Q: The target is KdgF, a pectin degradation protein from Mycobacteriales, with this sequence: MQANIFDVKEMIGFKPVQGMDGRAVFGAHMQLTYVTFEPGTVVPIHSHPQEQIGLLLRGDATLLLDTGEVQLTELSSYVVPGDVRHGLVVGWEGAVFVEAFHPVRQDYVDAARGKDVVPFQ

The starting design is a 70-residue minibinder: VSEKVATLADPRVKRALVRYYRRVRRRLGLSDDEIAELMRRRYGLTAADMDSPEFQAALREVFRQIAAGQ

Predicted complex (target, then binder):
């Protein structure tokens, strides 16, 4: 096995919700997704079995949890354990996130299908 | 009730929308009707969504809270 190199600038984005552009790098066990959001985008409250770690690189957003809302600013980071419900409302400046998942999200693999992205192993 | 309307009616979503659309009103000077149209375009709402009692109730609450300064 050798390292595989990706450039997210060269990827074709997939759009799980209106106002969201996702570009995913899939390893055998984990996934890293570069996500851009238009201002005011709403990601519905949902859950998935994968643990998610997010890092807000630019802009601002509100993370929605069953326990309340959390304001995220530049370099805010969070861990959403598997099956925990969460959502997002994106602020005035839009937002750019890096989101990691373990294990790989099969729904993102399916959404990326035909864009030359194949899950490892 | 469509999934989009159900999402916008969620209390947590509405509170975050109040913060966002208060800034929109302040920075762009938009009326309530103009903000409602912006929401229609941004969230991909149909005419049926816009006319639904559930959406109209959510809109009234958001605009009420913007006016109250919350």
């Amino acid at each position: 096995m050798q390292a595989n190199i990706f450039d997210v600038k060269e990827m074709i984005g997939f759009k799980p919700v209106q106002g969201m552009d996702g570009r995913a790098v899939f390893g055998a066990h984990m996934q890293l997704t570069y996500v851009t959001f238009e201002p005011g985008t709403v990601v519905p409250i949902h859950s998935h079995p994968q643990e998610q770690i997010g890092l807000l690189l630019r802009g601002d957003a509100t993370l929605l949890l069953d326990t309340g809302e959390v304001q995220l600013t530049e370099l805010s980071s969070y861990v959403v354990p598997g099956d925990v419900r969460h959502g997002l409302v994106v602020g005035w400046e839009g937002a750019v996130f890096v989101e990691a998942f373990h294990p790989v999200r099969q729904d993102y693999v399916d959404a990326a299908r035909g864009k030359d992205v194949v899950p490892f192993q | 009730v469509s999934e989009k309307v159900a999402t916008l009616a969620d209390p947590r979503v509405k509170r975050a929308l109040v913060r966002y659309y208060r800034r929109v009103r302040r920075r762009l000077g938009l009326s309530d009707d103009e903000i409602a149209e912006l929401m229609r375009r941004r969230y991909g709402l149909t005419a049926a969504d816009m006319d639904s009692p559930e959406f109209q109730a959510a809109l009234r609450e958001v605009f009420r809270q913007i006016a109250a300064g919350q």

Where does it sit?

A: On a patch of strands and loops that includes the target's hydrophobic V42, I45, L64, V89 and W92, and its acidic E69. Binder helix 2 lies across this patch, while helix 3 hydrogen-bonds to target Q18, P39 and G40. All structures and binding effects here are computed, not measured in a laboratory. Each variant is compared with the best design so far, the baseline.

Q: What does R42Y, in helix 3, do?

A: Predicted affinity falls sharply. Binder R42 hydrogen-bonds to target Q18 and the backbone of P39, and rests against G40. With tyrosine, the binder has no reliable placement, which suggests that a rigid ring cannot replace the flexible arginine.

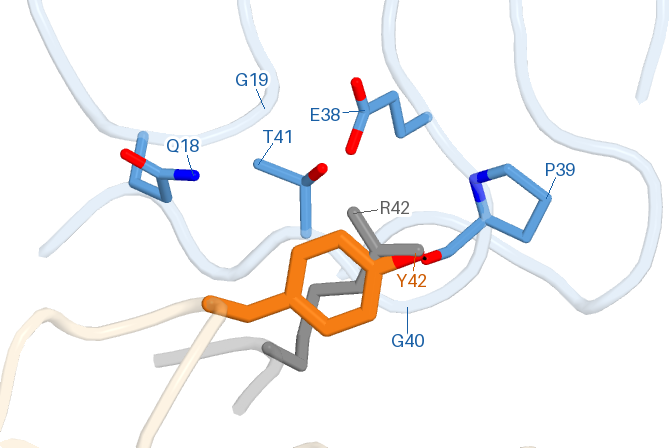
R42Y near target Q18, P39 and G40, with the old side chain gray, the new one orange and target residues blue. Throughout, dashed lines are the polar contacts of just the one model drawn; some don't hold up in repeat predictions, and the text doesn't count them.

Q: What about R12N and L17W in helix 2, with R42L?

A: A large predicted loss, with no dependable pose. In the baseline, binder R12 forms a salt bridge with target D66, and binder L17 grazes target V42 and V89. Lost arginine contacts or tryptophan's bulk could each be responsible.

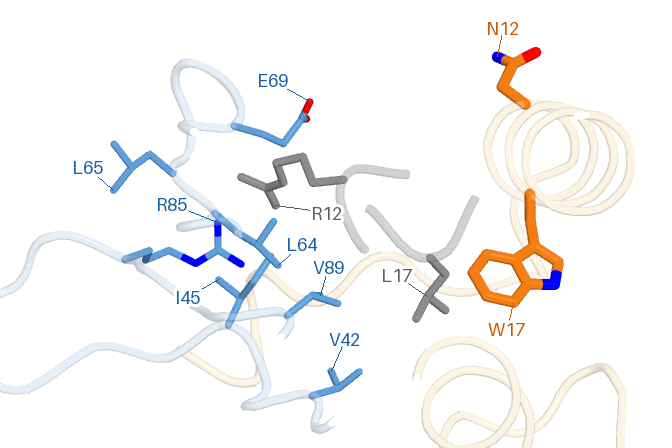
R12N and L17W, laid onto the earlier design's pose, near target V42, L65 and V89.

Q: And R12K, A16S and R19D, all in helix 2?

A: They are predicted to impair binding severely, leaving the pose uncertain. Binder A16 sits against target T62 and V89, where serine adds polarity, and R19D puts an acid near target E69. Neither effect is separated from that of R12K.

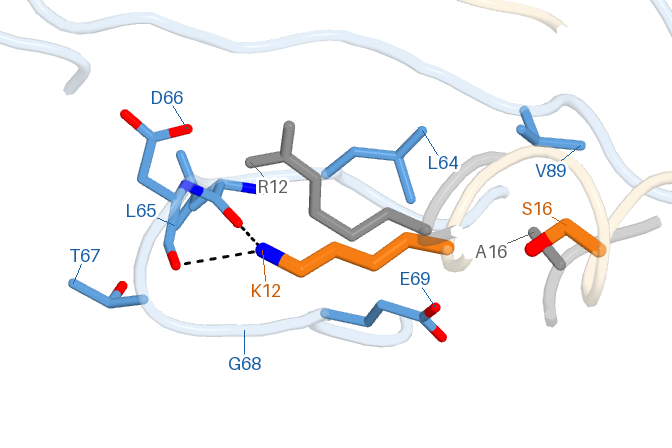
R12K and A16S beside target L65, D66, E69 and V89.

Q: How does R12L fare alone?

A: Predicted affinity rises, and this becomes the baseline. The binder gives up its salt bridge to target D66 and hydrogen bond to the L65 backbone, and leucine settles against target I45. The arginine also lies near target R85, so relief of charge repulsion may outweigh those losses.

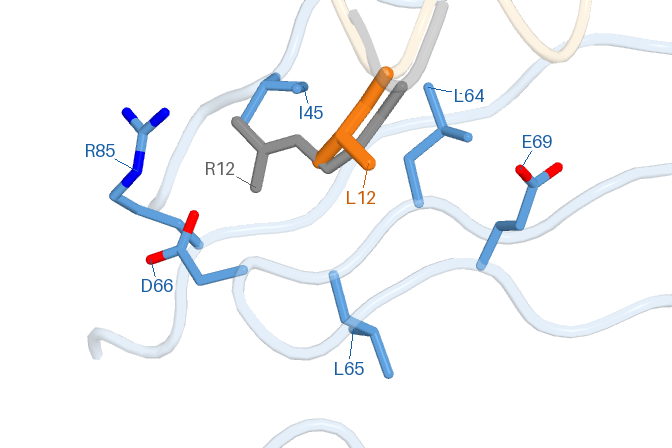
R12L among target I45, L65, D66 and R85.

Q: What happens with D51E, in helix 4?

A: Predicted affinity is essentially unchanged, so the baseline stays. Neither acid makes lasting contact with the target.

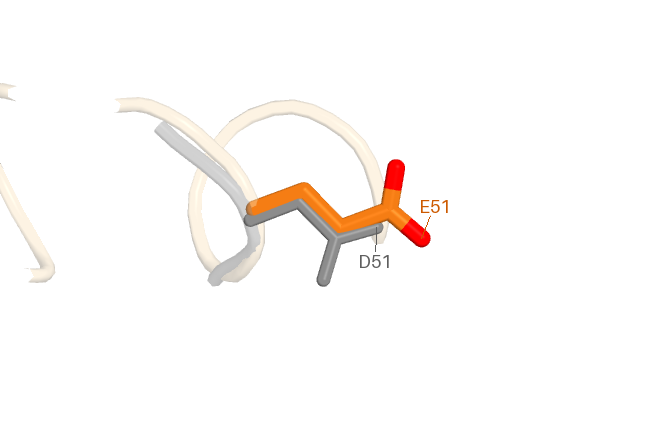
D51E, with no target residue close enough to draw.

Q: And R23E, in helix 2?

A: It is computed to be favorable and is carried forward. Both side chains lie against target W92, so the contacts do not explain the gain. Glutamate might ease repulsion within this arginine-rich helix.

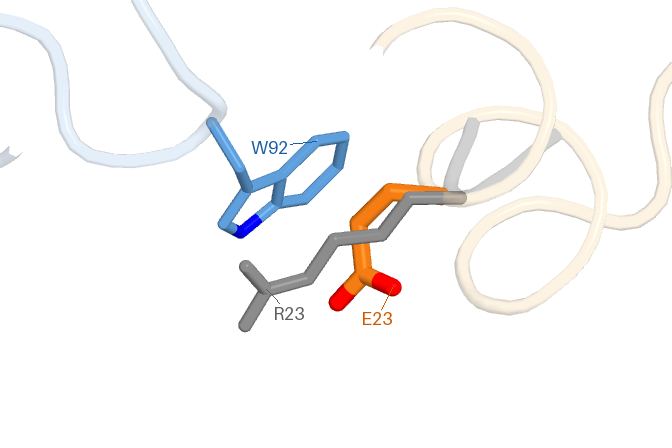
R23E beside target W92.

Q: What does Y20P do in the same helix?

A: Predicted affinity falls steeply. Binder Y20 spans target P39, G40, G91 and W92, whereas proline reaches only G91 and W92. Binder R19 also loses a salt bridge to target E69, and binder R42 its packing against target G40. Proline lacks both the ring's reach and a backbone NH, so it may also distort the helix.

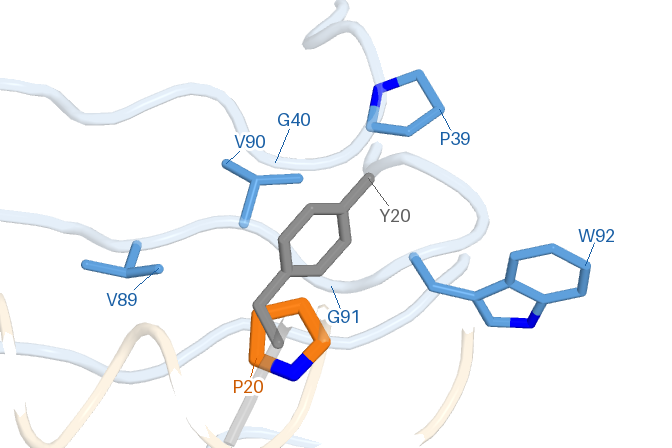
Y20P facing target P39, G40, G91 and W92.

Q: Suppose D10L, in the loop before helix 2, joins R15K, A16N and Y20T?

A: That is computed to be very unfavorable, with no trustworthy pose. The mutations alter binder R15, which pairs with target E69, enlarge the small A16 and remove the Y20 ring. Binder D10 only brushes target I45, but no mutation can be singled out or excused.

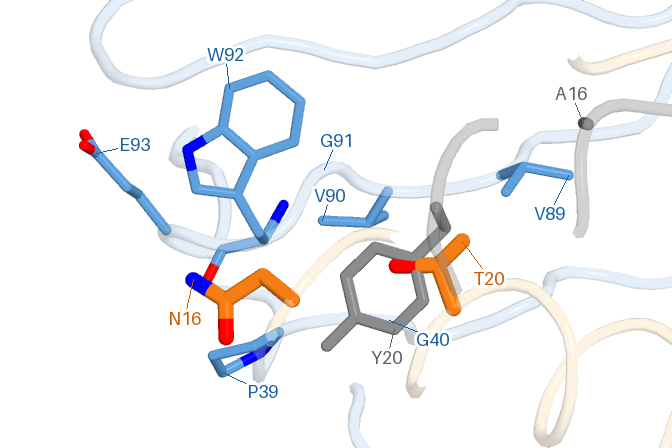
Y20T and A16N near target P39, G40, V89 and W92.

Q: What about L12R and E23D, with R41K and R42E in helix 3?

A: Predicted affinity drops far, and the binder finds no clear placement. In the baseline, binder R41 and R42 both hydrogen-bond to target Q18 through their backbones. Reversing the charge at 42 near target E38 may hurt, as may undoing R12L.

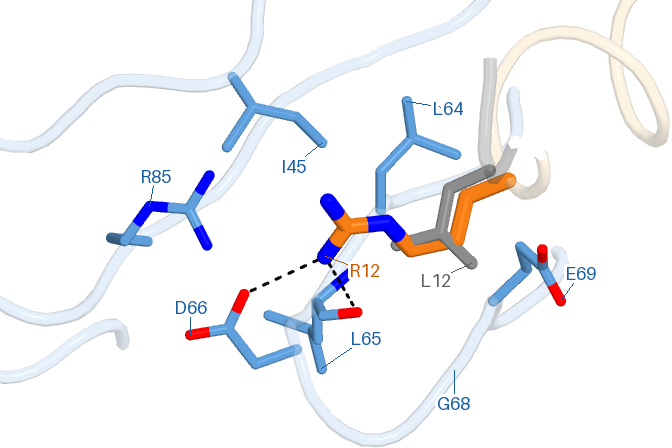
L12R near target I45, D66 and R85.

Q: And D10L, L12F, L17R and V24F?

A: A heavy predicted loss, again without a reliable pose. L17R brings a charge toward the target's hydrophobic V42 and V89, while the phenylalanines might crowd target I45 and W92. Any of these could contribute.

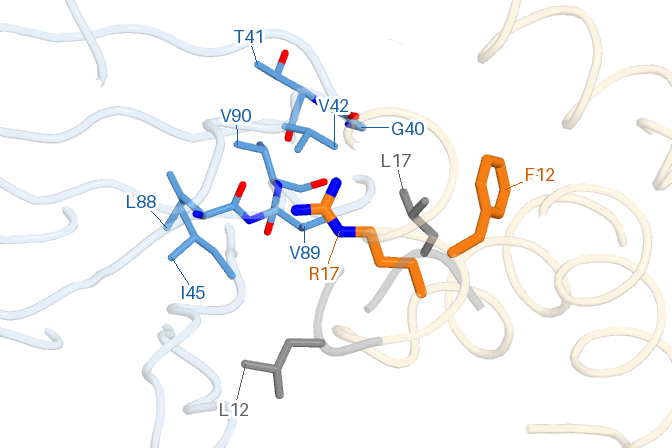
L12F and L17R, laid onto the earlier design's pose, near target V42, I45 and V89.

Q: What comes of E3P and A9I in helix 1, with L30P in the loop after helix 2?

A: Together they are predicted to improve binding, and all enter the baseline. None steadily touches the target, though binder V13 gains contact with target L64 and binder R42 stops packing against target P39. The benefit may be indirect, through the binder's shape.

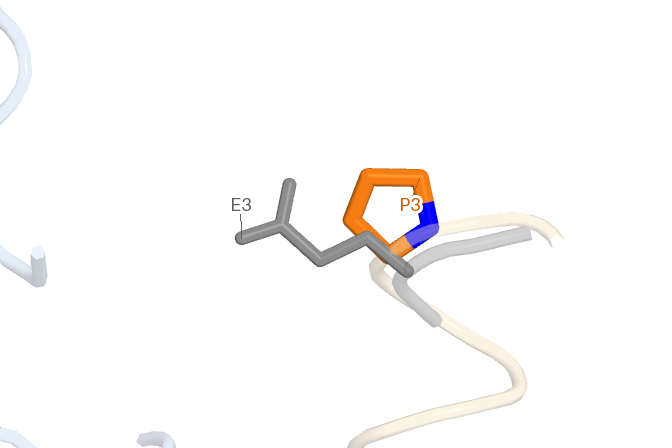
E3P, with no target residue within drawing range.

Q: How about K4A in helix 1, D51E, and A58F and F63L in helix 5?

A: A predicted gain, and the set is kept. These positions also lack steady target contacts, yet binder T7 now meets target V42, and binder L17 rests on target V42 and V89. The helices may be seated differently. D51E is neutral alone in the earlier baseline, but the credit here cannot be assigned.

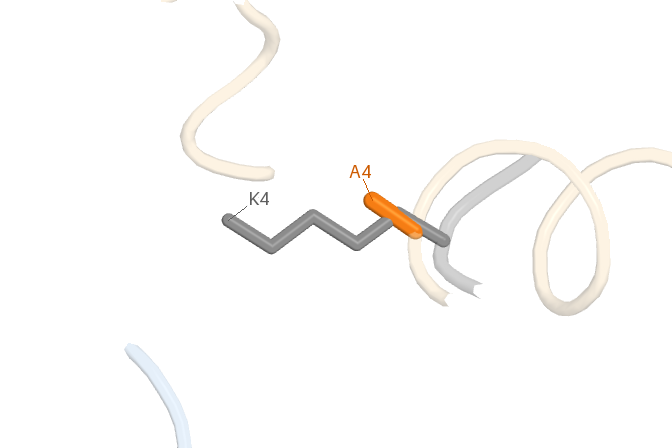
K4A, with no target residue near enough to show.

Q: What does R27W, in helix 2, do?

A: Predicted affinity falls. Tryptophan touches target W92 as the arginine does, but binder E23 loses its contact with that ring, perhaps displaced by the added bulk.

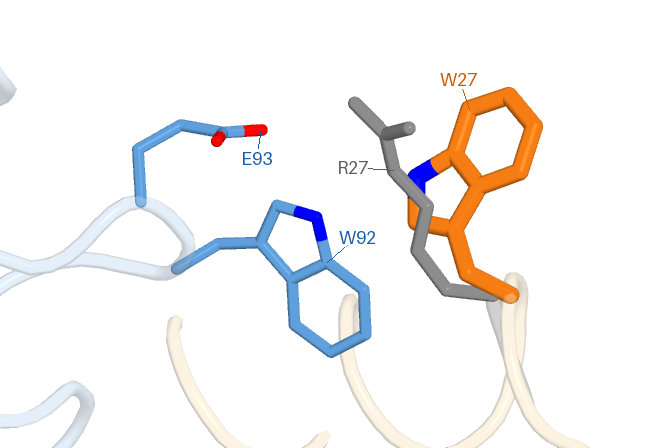
R27W beside target W92 and E93.

Q: And D10V, R15K, A16Q and V24Y?

A: They are predicted to impair binding greatly. Locally, little looks amiss: binder K15 keeps the salt bridge to target E69, Q16 adds a hydrogen bond to target T62, and Y24 still meets target W92. However, binder L12, V13 and L17 lose contact with target I45, L64 and V89, respectively. Larger side chains may lift the helix off that hydrophobic patch.

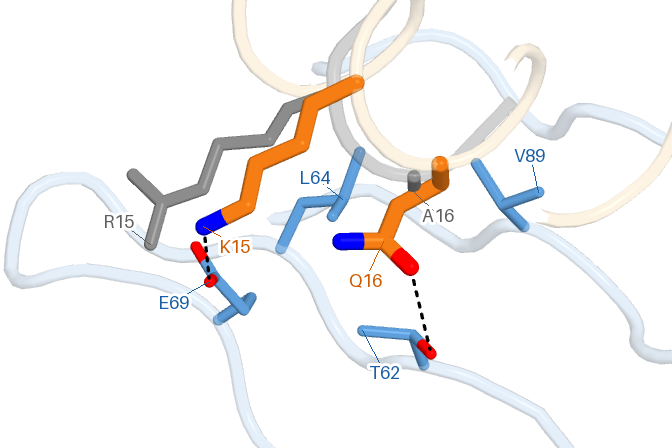
A16Q and R15K near target T62, L64, E69 and V89.

Q: What about R27V?

A: It is computed to be unfavorable, although valine still touches target W92, so the contacts offer no clear reason. Since tryptophan also loses here, arginine's flexibility or its charge near target E93 may matter.

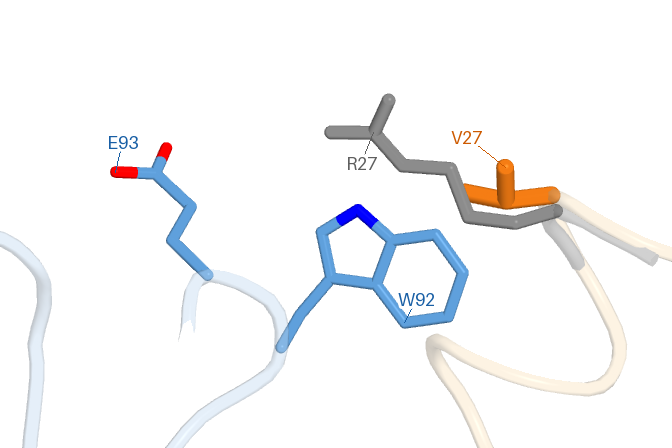
R27V beside target W92 and E93.

Q: How does L12A compare?

A: Predicted affinity holds about level, and the baseline keeps leucine. Alanine touches target L64 instead of I45. This suggests that the R12L gain owes more to removing arginine than to leucine's particular contact.

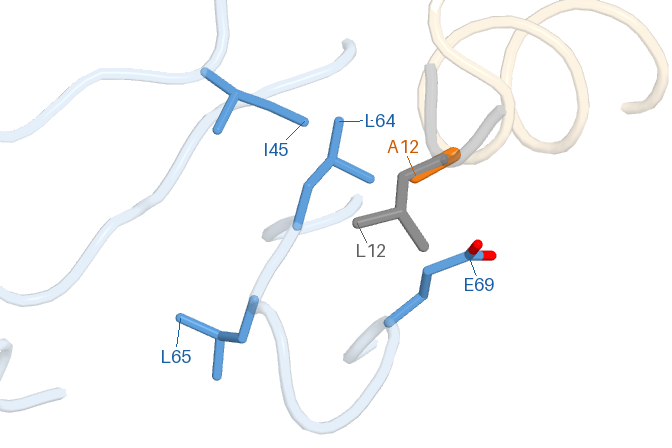
L12A near target I45 and L64.

Q: And L12V, R19E and L28H, along helix 2?

A: A large predicted loss. Valine reaches target I45 and L64, but R19E removes the salt bridge to target E69, and histidine only skims target W92. Binder V13, A16 and L17 also lose contacts. Repulsion between the acids and poorer packing are both plausible causes.

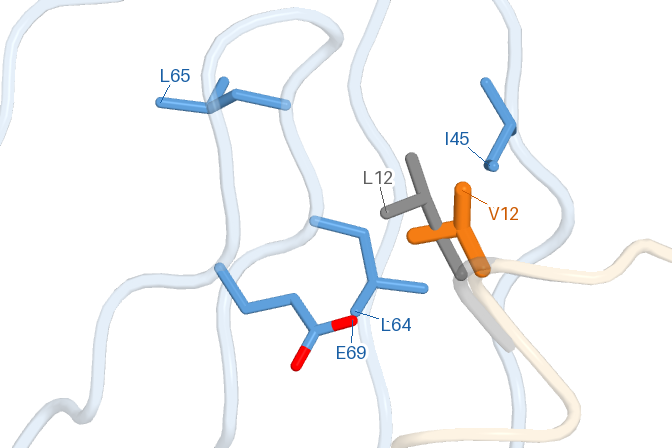
L12V near target I45, L64, L65 and E69.

Q: Which design is best overall?

A: The one carrying E3P, K4A, A9I, R12L, R23E, L30P, D51E, A58F and F63L. Its interface is modelled with confidence, and its predicted binding is far better than the starting design's: VSPAVATLIDPLVKRALVRYYREVRRRLGPSDDEIAELMRRRYGLTAADMESPEFQAFLREVLRQIAAGQ

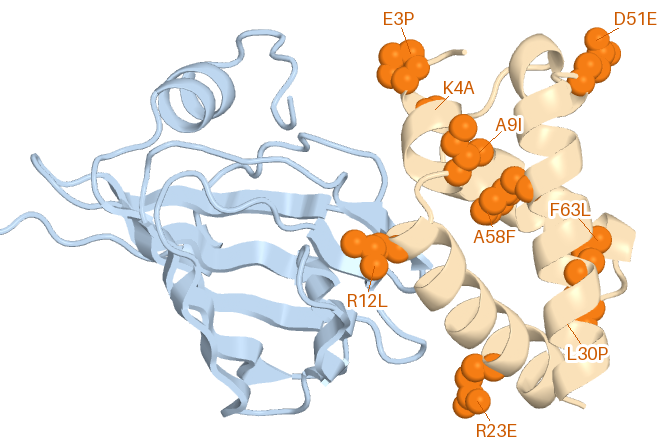
The final complex, with the target pale blue, the binder pale orange and side chains that differ from the start as orange spheres.

Q: What does this target want from a binder?

A: The predictions favor compact nonpolar side chains at binder positions 12, 13, 16 and 17, against target V42, I45, L64 and V89. Leucine or alanine serves at 12. Binder R15 and R19 supply positive charge for target E69, while Y20 reaches from target P39 to W92. Binder E23, V24, R27 and L28 gather around that tryptophan, with glutamate preferred over arginine at 23, and arginine over tryptophan or valine at 27.

In helix 3, binder R41, R42 and Y43 hydrogen-bond to target Q18, P39 and G40, and R42 also forms a salt bridge with target E38. Positions outside the interface can raise predicted affinity too.

The predictions disfavor arginine at 12, proline at 20 and tyrosine at 42. Less certainly, because the mutations come in groups, they also disfavor polar residues at 16, bulk or charge at 17, aromatic rings at 24 and acids at 19.